Side-chain swaps in a minibinder against a Paramecium MORN repeat protein

This site on a MORN repeat protein from Paramecium poses a mixed chemical problem. Its strands carry many aromatic side chains, while the loops between them are rich in charged ones. A binder has to cover greasy rings without stranding the neighbouring charges away from water or a partner.

Target: MGCCTSQSVNQRELVLHETYLNLHHLYRTEEDDEQTQRDWIIVEGGRYHGQMEDSRMHGWGILVMDDGRRYEGFFENNLFHGQGKLSAENYLYIGTFQQGECHGQGQLKTNTSIYEGKWEHNLQNGSGSERFSDEAVYKGNYKDGKRHGKGYIEFVDSSYYRGDFFEGDIHGQGIFKWADGSEFRGEWVKNQFVNGVMKWPDGRIYEGRYEDELKEGIGRFVWPDGRVYVGFWHQGKQHGYGLFTKDGITKRGEWNMGKRVRWIEEDENIEEFQQLYIQKQ

Starting binder, 91 residues: MSYTVRELAKIFFKNYPEYVRDGKDNPVRETYTNPEGETITVAYIPREGDDDDDDDDDEDGIPPYLSVQYFDADGELRAIKHIPVEDVLSQ

Backbone model:
């Protein structure tokens, strides 16, 4: 994501341009005596109009680059420095520069978003915010051009995520609230929730692991009327042994993909229930 | 359930004609990509919390839905939505 690069200005070309002043005089025609473009000079990769010091761009100026970019702002020793505006066909940066690079505070507008925040070496780095063309808004930290660390993103439908980001992904601990009122709190890996608590708007609650957004392994499910299942899950359905509590009475059972196939007799000794009793507590 | 996630995805993506399936085989998730490199994934979430132990005629779980994730061309997540299967089938 190096969207702000200013390394195209060559200091040797500026010195060579000053040497070419004799050629510029010989090359000048009667048309060159008009005020049009008289204050512009040719530099490596473009044309410059502005302040100079010791034959170098220094102070305020305008550089029109051959690749179609345009910089307007301050220079130091031929490099973008201080406040400036760098524009191209598909982006606009307004902010500070250091040693020719976007650095410090700046705003970048592209076809898809507007970023405002900190920059280091032409990349978003540190705190910032980004408003996307689809009206989603991110506020939080960036590292090397990507969301990283603590952040908050709200989507156009008012769903949101608050928590950890890693290399642009939802990753780590966080809370996601869906527009339908569902909420997940827990662990995320590469934009997928994997372990935690899911709450649905009608009061159902699941606590446990997920794989591919489906309940998996040992988990606890609570119904709004107080029924509780603590047991095994596979691909989102009760599967294997489980403890089912209704009206304060807990029964041991066995499920096959969401259908209970039997209740376990009290005299049967099944080792899986030991870990389920631990999880029930 | 009479639908697989692949079948539901085909119905869902009728409204996204430039998206083409390009995901690896995954029994619970389908991935589609458009020419600009944007992707949409769909996962089928079966009825949540249905209690089969009850003798009455209710279907009292959370109705089944697609969990849909939208990614831009840079791979960044743009939305996660729950879309009921009945809404997918009615489209």
């Amino acid at each position: 994501m190096g969207c702000c690069t200013s390394q195209s200005v060559n200091q040797r070309e500026l010195v060579l341009h000053e040497t070419y002043l004799n050629l510029h005089h010989l090359y000048r025609t009667e048309e060159d005596d008009e005020q049009t473009q008289r204050d512009w000079i040719i530099v490596e990769g473009g044309r410059y109009h502005g302040q100079m010091e010791d034959s170098r761009m220094h102070g305020w100026g305008i550089l029109v680059m051959d690749d179609g970019r345009r910089y307007e702002g301050f220079f130091e020793n031929n490099l973008f420095h201080g406040q400036g505006k760098l524009s191209a066909e598909n982006y606009l940066y307004i902010g500070t520069f250091q040693q020719g690079e976007c650095h410090g505070q700046g705003q970048l507008k592209t076809n898809t978003s507007i970023y405002e925040g900190k920059w280091e070496h032409n990349l978003q780095n540190g705190s910032g915010s980004e408003r996307f063309s689809d009206e989603a808004v991110y506020k939080g930290n960036y590292k090397d051009g990507k969301r990283h660390g603590k952040g908050y993103i709200e989507f156009v439908d008012s769903s949101y995520y608050r928590g950890d980001f890693f290399e642009g992904d939802i990753h780590g601990q966080g809370i996601f609230k869906w527009a339908d009122g569902s909420e997940f709190r827990g662990e995320w890996v590469k934009n997928q929730f994997v372990n935690g608590v899911m709450k649905w708007p009608d009061g159902r609650i699941y606590e446990g692991r997920y794989e591919d957004e489906l309940k998996e392994g040992i988990g606890r499910f609570v119904w709004p009327d107080g029924r509780v299942y603590v047991g095994f899950w596979h691909q989102g359905k009760q599967h294997g042994y489980g403890l089912f509590t209704k009206d304060g009475i807990t029964k041991r059972g066995e499920w096959n993909m969401g259908k209970r196939v039997r209740w376990i007799e009290e005299d049967e000794n099944i080792e899986e229930f030991q870990q389920l009793y631990i999880q029930k507590q | 359930m009479s639908y697989t996630v692949r079948e539901l995805a085909k119905i869902f993506f009728k409204n996204y004609p430039e998206y083409v399936r390009d995901g690896k085989d995954n029994p619970v998730r389908e991935t589609y990509t458009n020419p600009e490199g944007e992707t949409i994934t769909v996962a089928y979430i079966p009825r949540e919390g249905d209690d089969d132990d009850d003798d009455d005629d209710d279907e009292d779980g959370i109705p089944p839905y697609l969990s849909v994730q939208y990614f831009d061309a840079d791979g960044e997540l743009r939305a996660i939505k729950h879309i009921p299967v009945e809404d997918v089938l009615s489209q």

Nothing was measured in a lab: both the structures and the effect of each swap were computed. Below, residues numbered above 100 belong to the target and the rest to the binder. The starting design served as the first running best.

1. Q69->N/K81->F was predicted to weaken binding greatly. Binder Q69 had hydrogen-bonded to target Q192 and the N191 backbone, and the shorter asparagine made neither bond. F81 gained contact with target V156 and D157, which lysine had hardly engaged. Lost reach at 69 is a plausible cause, though the swaps were not separated.

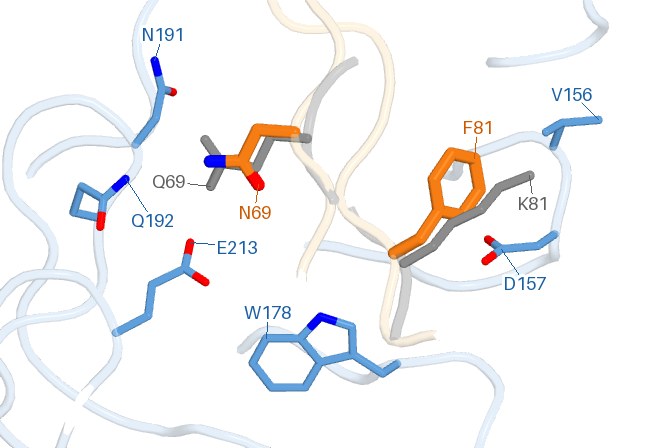
Q69->N/K81->F near target V156, D157, N191 and Q192, with old side chains gray, new ones orange and target residues blue. These views use one predicted model apiece and draw its polar contacts as dashes; the discussion ignores those that don't recur across predictions.

2. G61->L/A79->K scored below the running best. Before and after, binder position 61 only grazed target R204, and position 79 only grazed F155. The contacts do not explain the decline, although replacing a loop glycine can restrict the backbone.

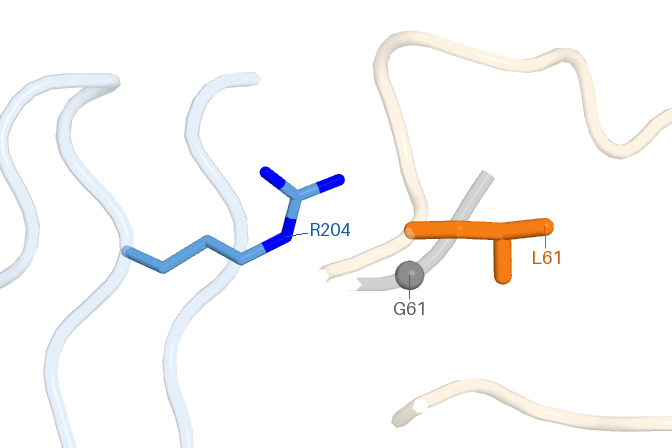
G61->L beside target R204.

3. With R78->I/I80->V, the modelled interaction got much weaker. Isoleucine at 78 still lay against target F132 but could not replace arginine's salt bridge to D134. The smaller V80 touched F155 and F176 but no longer W178. The whole binder also shifted, so the damage cannot be pinned on either position.

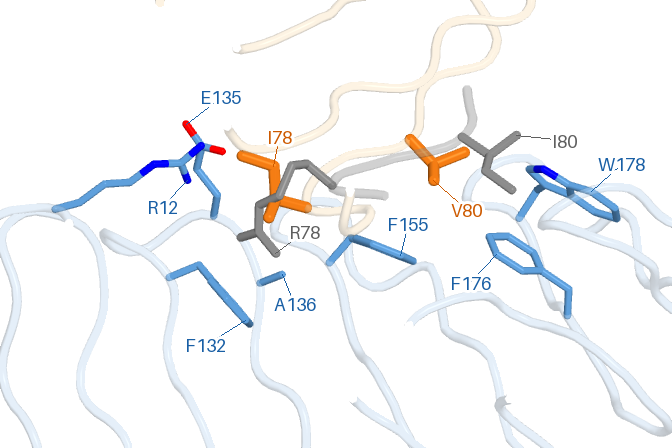
R78->I/I80->V among target F132, F155, F176 and W178.

4. A43->R/G49->P was predicted to strengthen binding and became the running best. Alanine had scarcely reached target E213, whereas R43 formed salt bridges with D212 and E213 and a hydrogen bond to Q192, displacing binder R29 from the latter two. P49 kept glycine's backbone hydrogen bond to W223, added one to R204, and nestled against F221, W223 and W233. Arginine suits an acidic loop and proline's ring suits aromatic faces, so either or both may have helped.

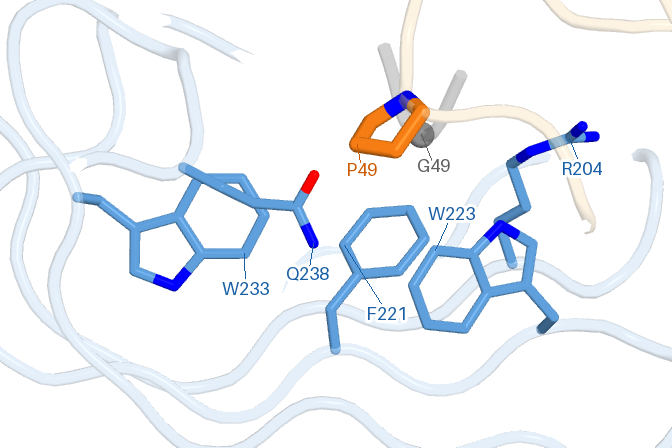
G49->P with target R204, F221, W223 and W233.

5. I45->V scored far below the running best. Isoleucine had rested against target E213, while valine touched L214 instead, and binder V28 lost its hold on D212 and L214. Removing a single methyl group apparently disturbed the fit along this loop.

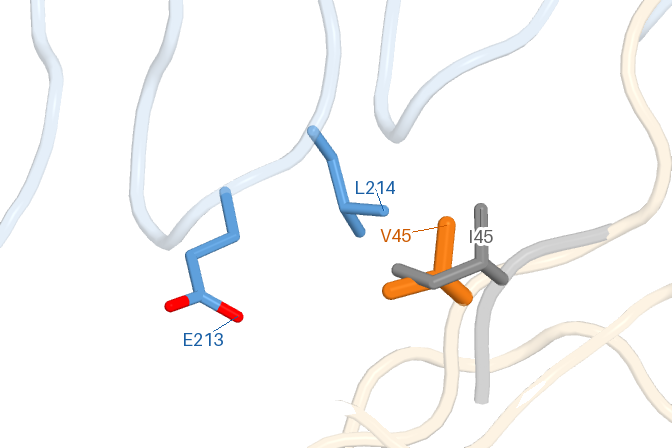
I45->V beside target E213 and L214.

6. V28->A/E76->L was predicted to be tolerated, leaving the running best as it was. A28 kept contact with target D212 but not L214. L76 exchanged a salt bridge to R147 for nonpolar contact with F132 and R147, suggesting that this charge pair was replaceable.

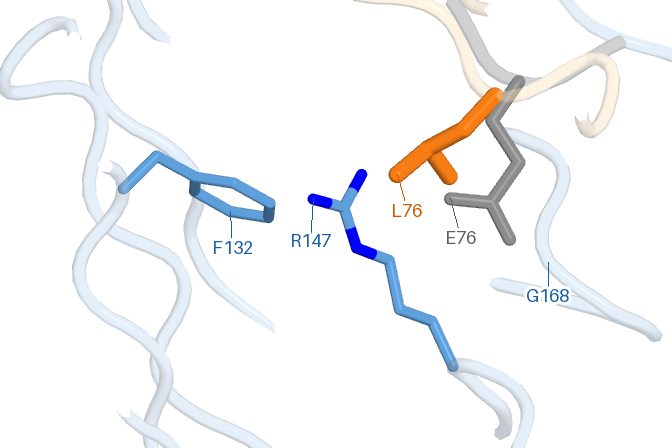
E76->L near target F132, R147 and G168.

7. S67->H/H82->A was predicted to be very damaging. Histidine at 67 preserved serine's hydrogen bond to target E213. Alanine at 82, however, gave up the hydrogen bonds and close contact that histidine had made with W178 and D180, and binder Q69 lost its bond to Q192. The missing H82 ring is the likelier cause, but crowding at 67 cannot be excluded.

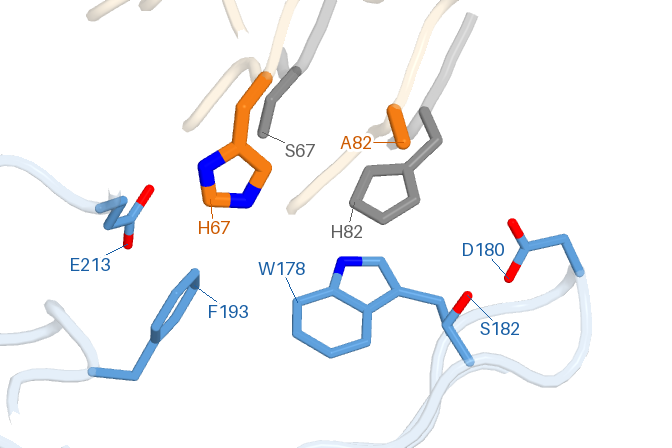
S67->H/H82->A with target W178, D180 and E213.

8. The modelled interaction got far weaker with I45->R/P49->L. R45 made a salt bridge and a hydrogen bond to target E213, which looks attractive on paper. But L49, while touching W223, W233 and Q238, lost F221 and the backbone hydrogen bonds to R204 and W223. Either swap could be responsible, and the new charge pair did not make up the difference.

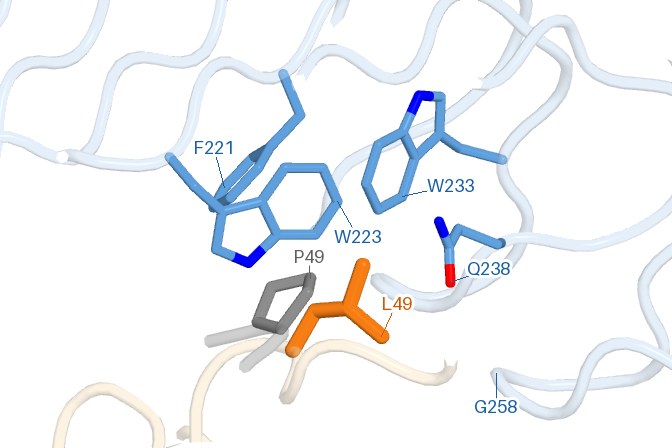
P49->L among target F221, W223, W233 and Q238.

9. R29->Y/K81->R scored level with the running best, which stayed in place. Tyrosine gave up the salt bridge to target D212, and binder R43 lost its Q192 hydrogen bond and E213 salt bridge. Position 81 only brushed D157 with either side chain. The charge network around the acidic loop seems to have had some slack.

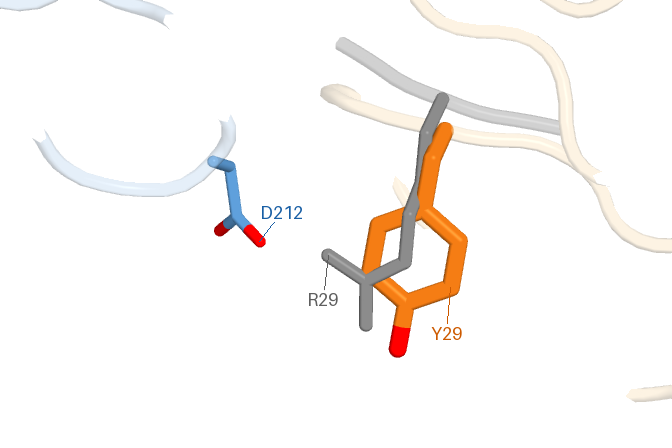
R29->Y beside target D212.

10. I80->F was predicted to be advantageous and was carried forward as the running best. Isoleucine had contacted target F176 and W178. Phenylalanine kept both and also reached W188, F193 and E213. As a lone swap, it takes the credit, probably because the larger ring filled an aromatic hollow that isoleucine had left partly empty.

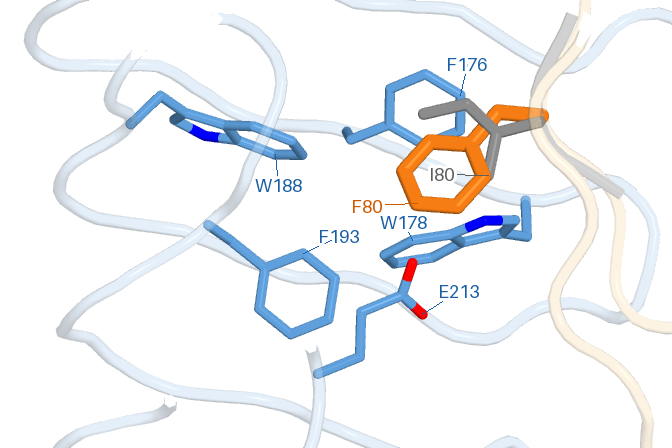
I80->F among target F176, W178, W188, F193 and E213.

11. E76->Y/K81->R left predicted binding essentially unchanged and was not kept. Tyrosine lay against target R147 and G168 in place of the salt bridge, and R81 again only skimmed V156 and D157. Neither position appeared very selective among these side chains.

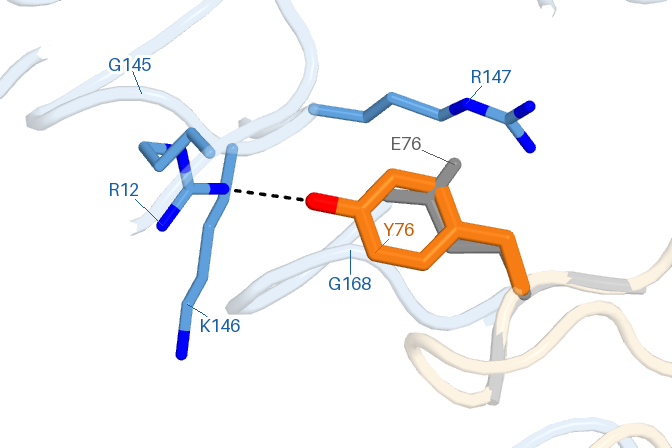
E76->Y near target R147 and G168.

12. V28->A/D51->G scored about the same as the running best. Binder D51, by now salt-bridged to target R227, gave way to a glycine with only glancing contacts, and A28 again let go of L214. The bridge may have been worth little, as is common where charges remain exposed to water.

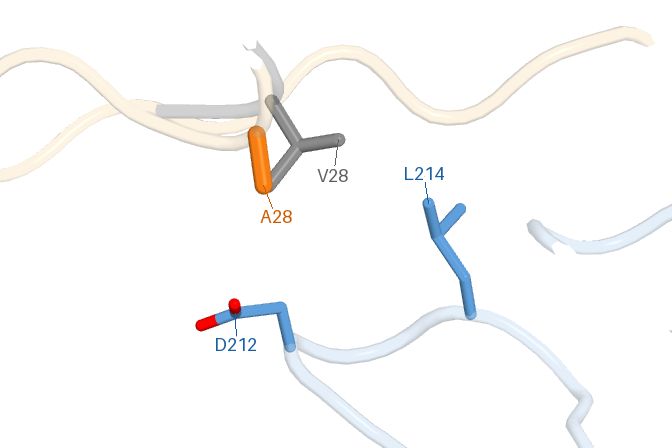
V28->A beside target D212 and L214.

13. V28->A alone was predicted to be tolerated, with no gain. Alanine retained target D212 and lost L214, as before. With no second swap to mask an effect, valine's extra contact looked dispensable.

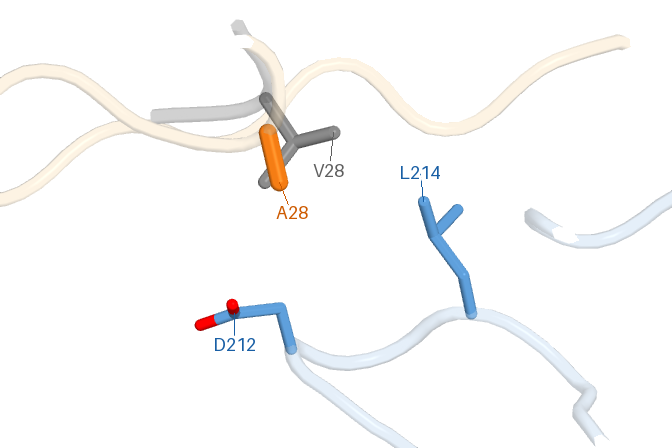
V28->A with target D212 and L214.

14. Y16->R/E76->L was predicted to weaken binding. Neither residue at binder position 16 made lasting contact with the target, and L76 touched F132 and R147 as it had in trial 6. Elsewhere, binder V28 slipped off D212 and L214, and I45 off E213. This hints at an indirect effect, perhaps through the binder's own fold.

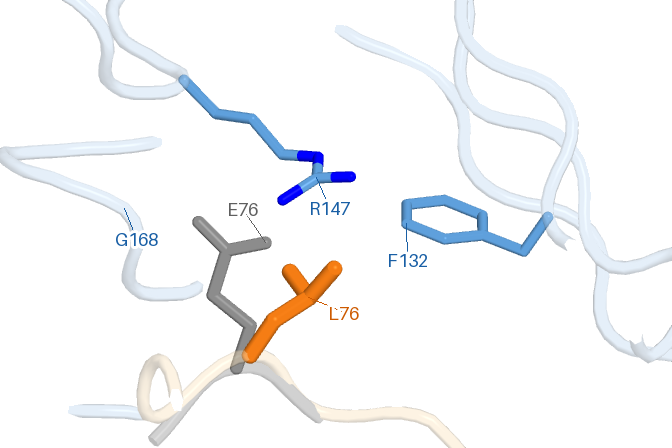
E76->L with target F132, R147 and G168.

15. With N15->A/D51->G, the modelled interaction held steady and the running best remained. Position 15, in the binder's helix, stayed clear of the target either way. G51 again dropped the salt bridge to target R227 at no evident cost.

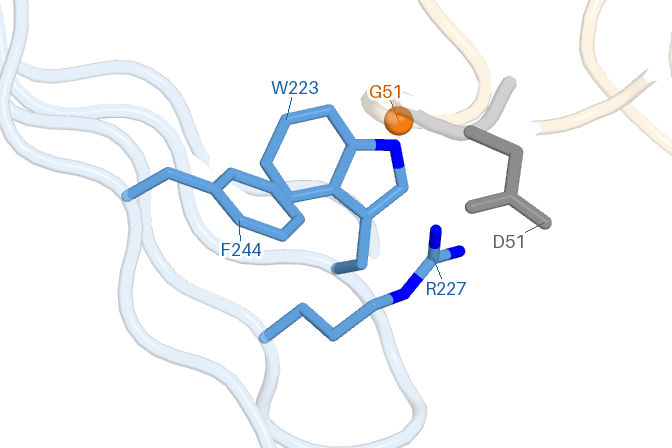
D51->G near target W223, R227 and F244.

16. E76->L alone scored on a par with the running best. Leucine once more traded the salt bridge to target R147 for contact with F132 and R147. Since this swap was neutral on the same background, the decline in trial 14 most likely came from Y16->R.

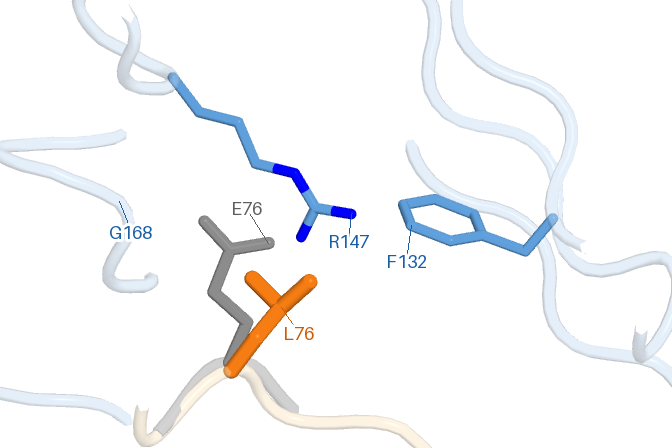
E76->L beside target F132 and R147.

17. D51->G/E76->L was predicted to make no real difference and was not kept. G51 only grazed the target and L76 leaned on R147, so the salt bridges to R227 and R147 were gone together. That argues against one having merely covered for the other.

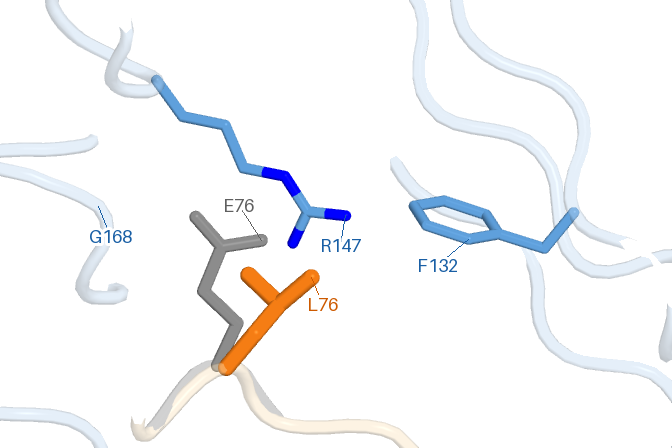
E76->L next to target R147.

The overall best was the design from trial 10, carrying A43->R/G49->P/I80->F. It scored far above the starting design, and its interface was predicted with confidence.

Final binder: MSYTVRELAKIFFKNYPEYVRDGKDNPVRETYTNPEGETITVRYIPREPDDDDDDDDDEDGIPPYLSVQYFDADGELRAFKHIPVEDVLSQ

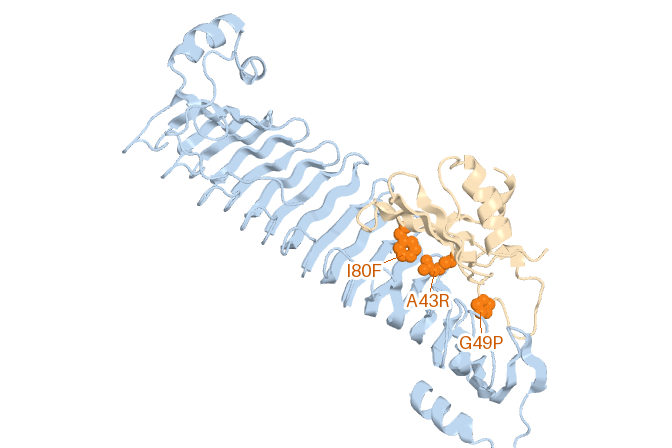
The final complex, with the target pale blue, the binder pale orange and side chains that differ from the start as orange spheres.

For this target, the predictions favor rings against its aromatic patches. The clearest case is phenylalanine at binder position 80, among target F176, W178, W188 and F193. Proline at 49, against F221, W223 and W233, and arginine at 43, facing the acidic D212 and E213, were favored as a pair. Position 45 did best with isoleucine, and even valine was a poor substitute.

The predictions also favor keeping polar side chains that reach their partners: binder Q69 for target N191 and Q192, R78 for D134, and H82 for W178 and D180. Each was changed only alongside another swap, so its individual importance is inferred. Binder positions 28, 29, 51 and 76 were more forgiving, as was arginine for lysine at 81.

The things to avoid are shortening the side chains at 45, 69, 78, 80 and 82, giving up the proline's fit at 49, and assuming that a residue away from the interface, such as binder Y16, is free to change. In these models, salt bridges at the margins could come and go, while a close fit at the aromatic patches and the acidic loop appeared to matter more.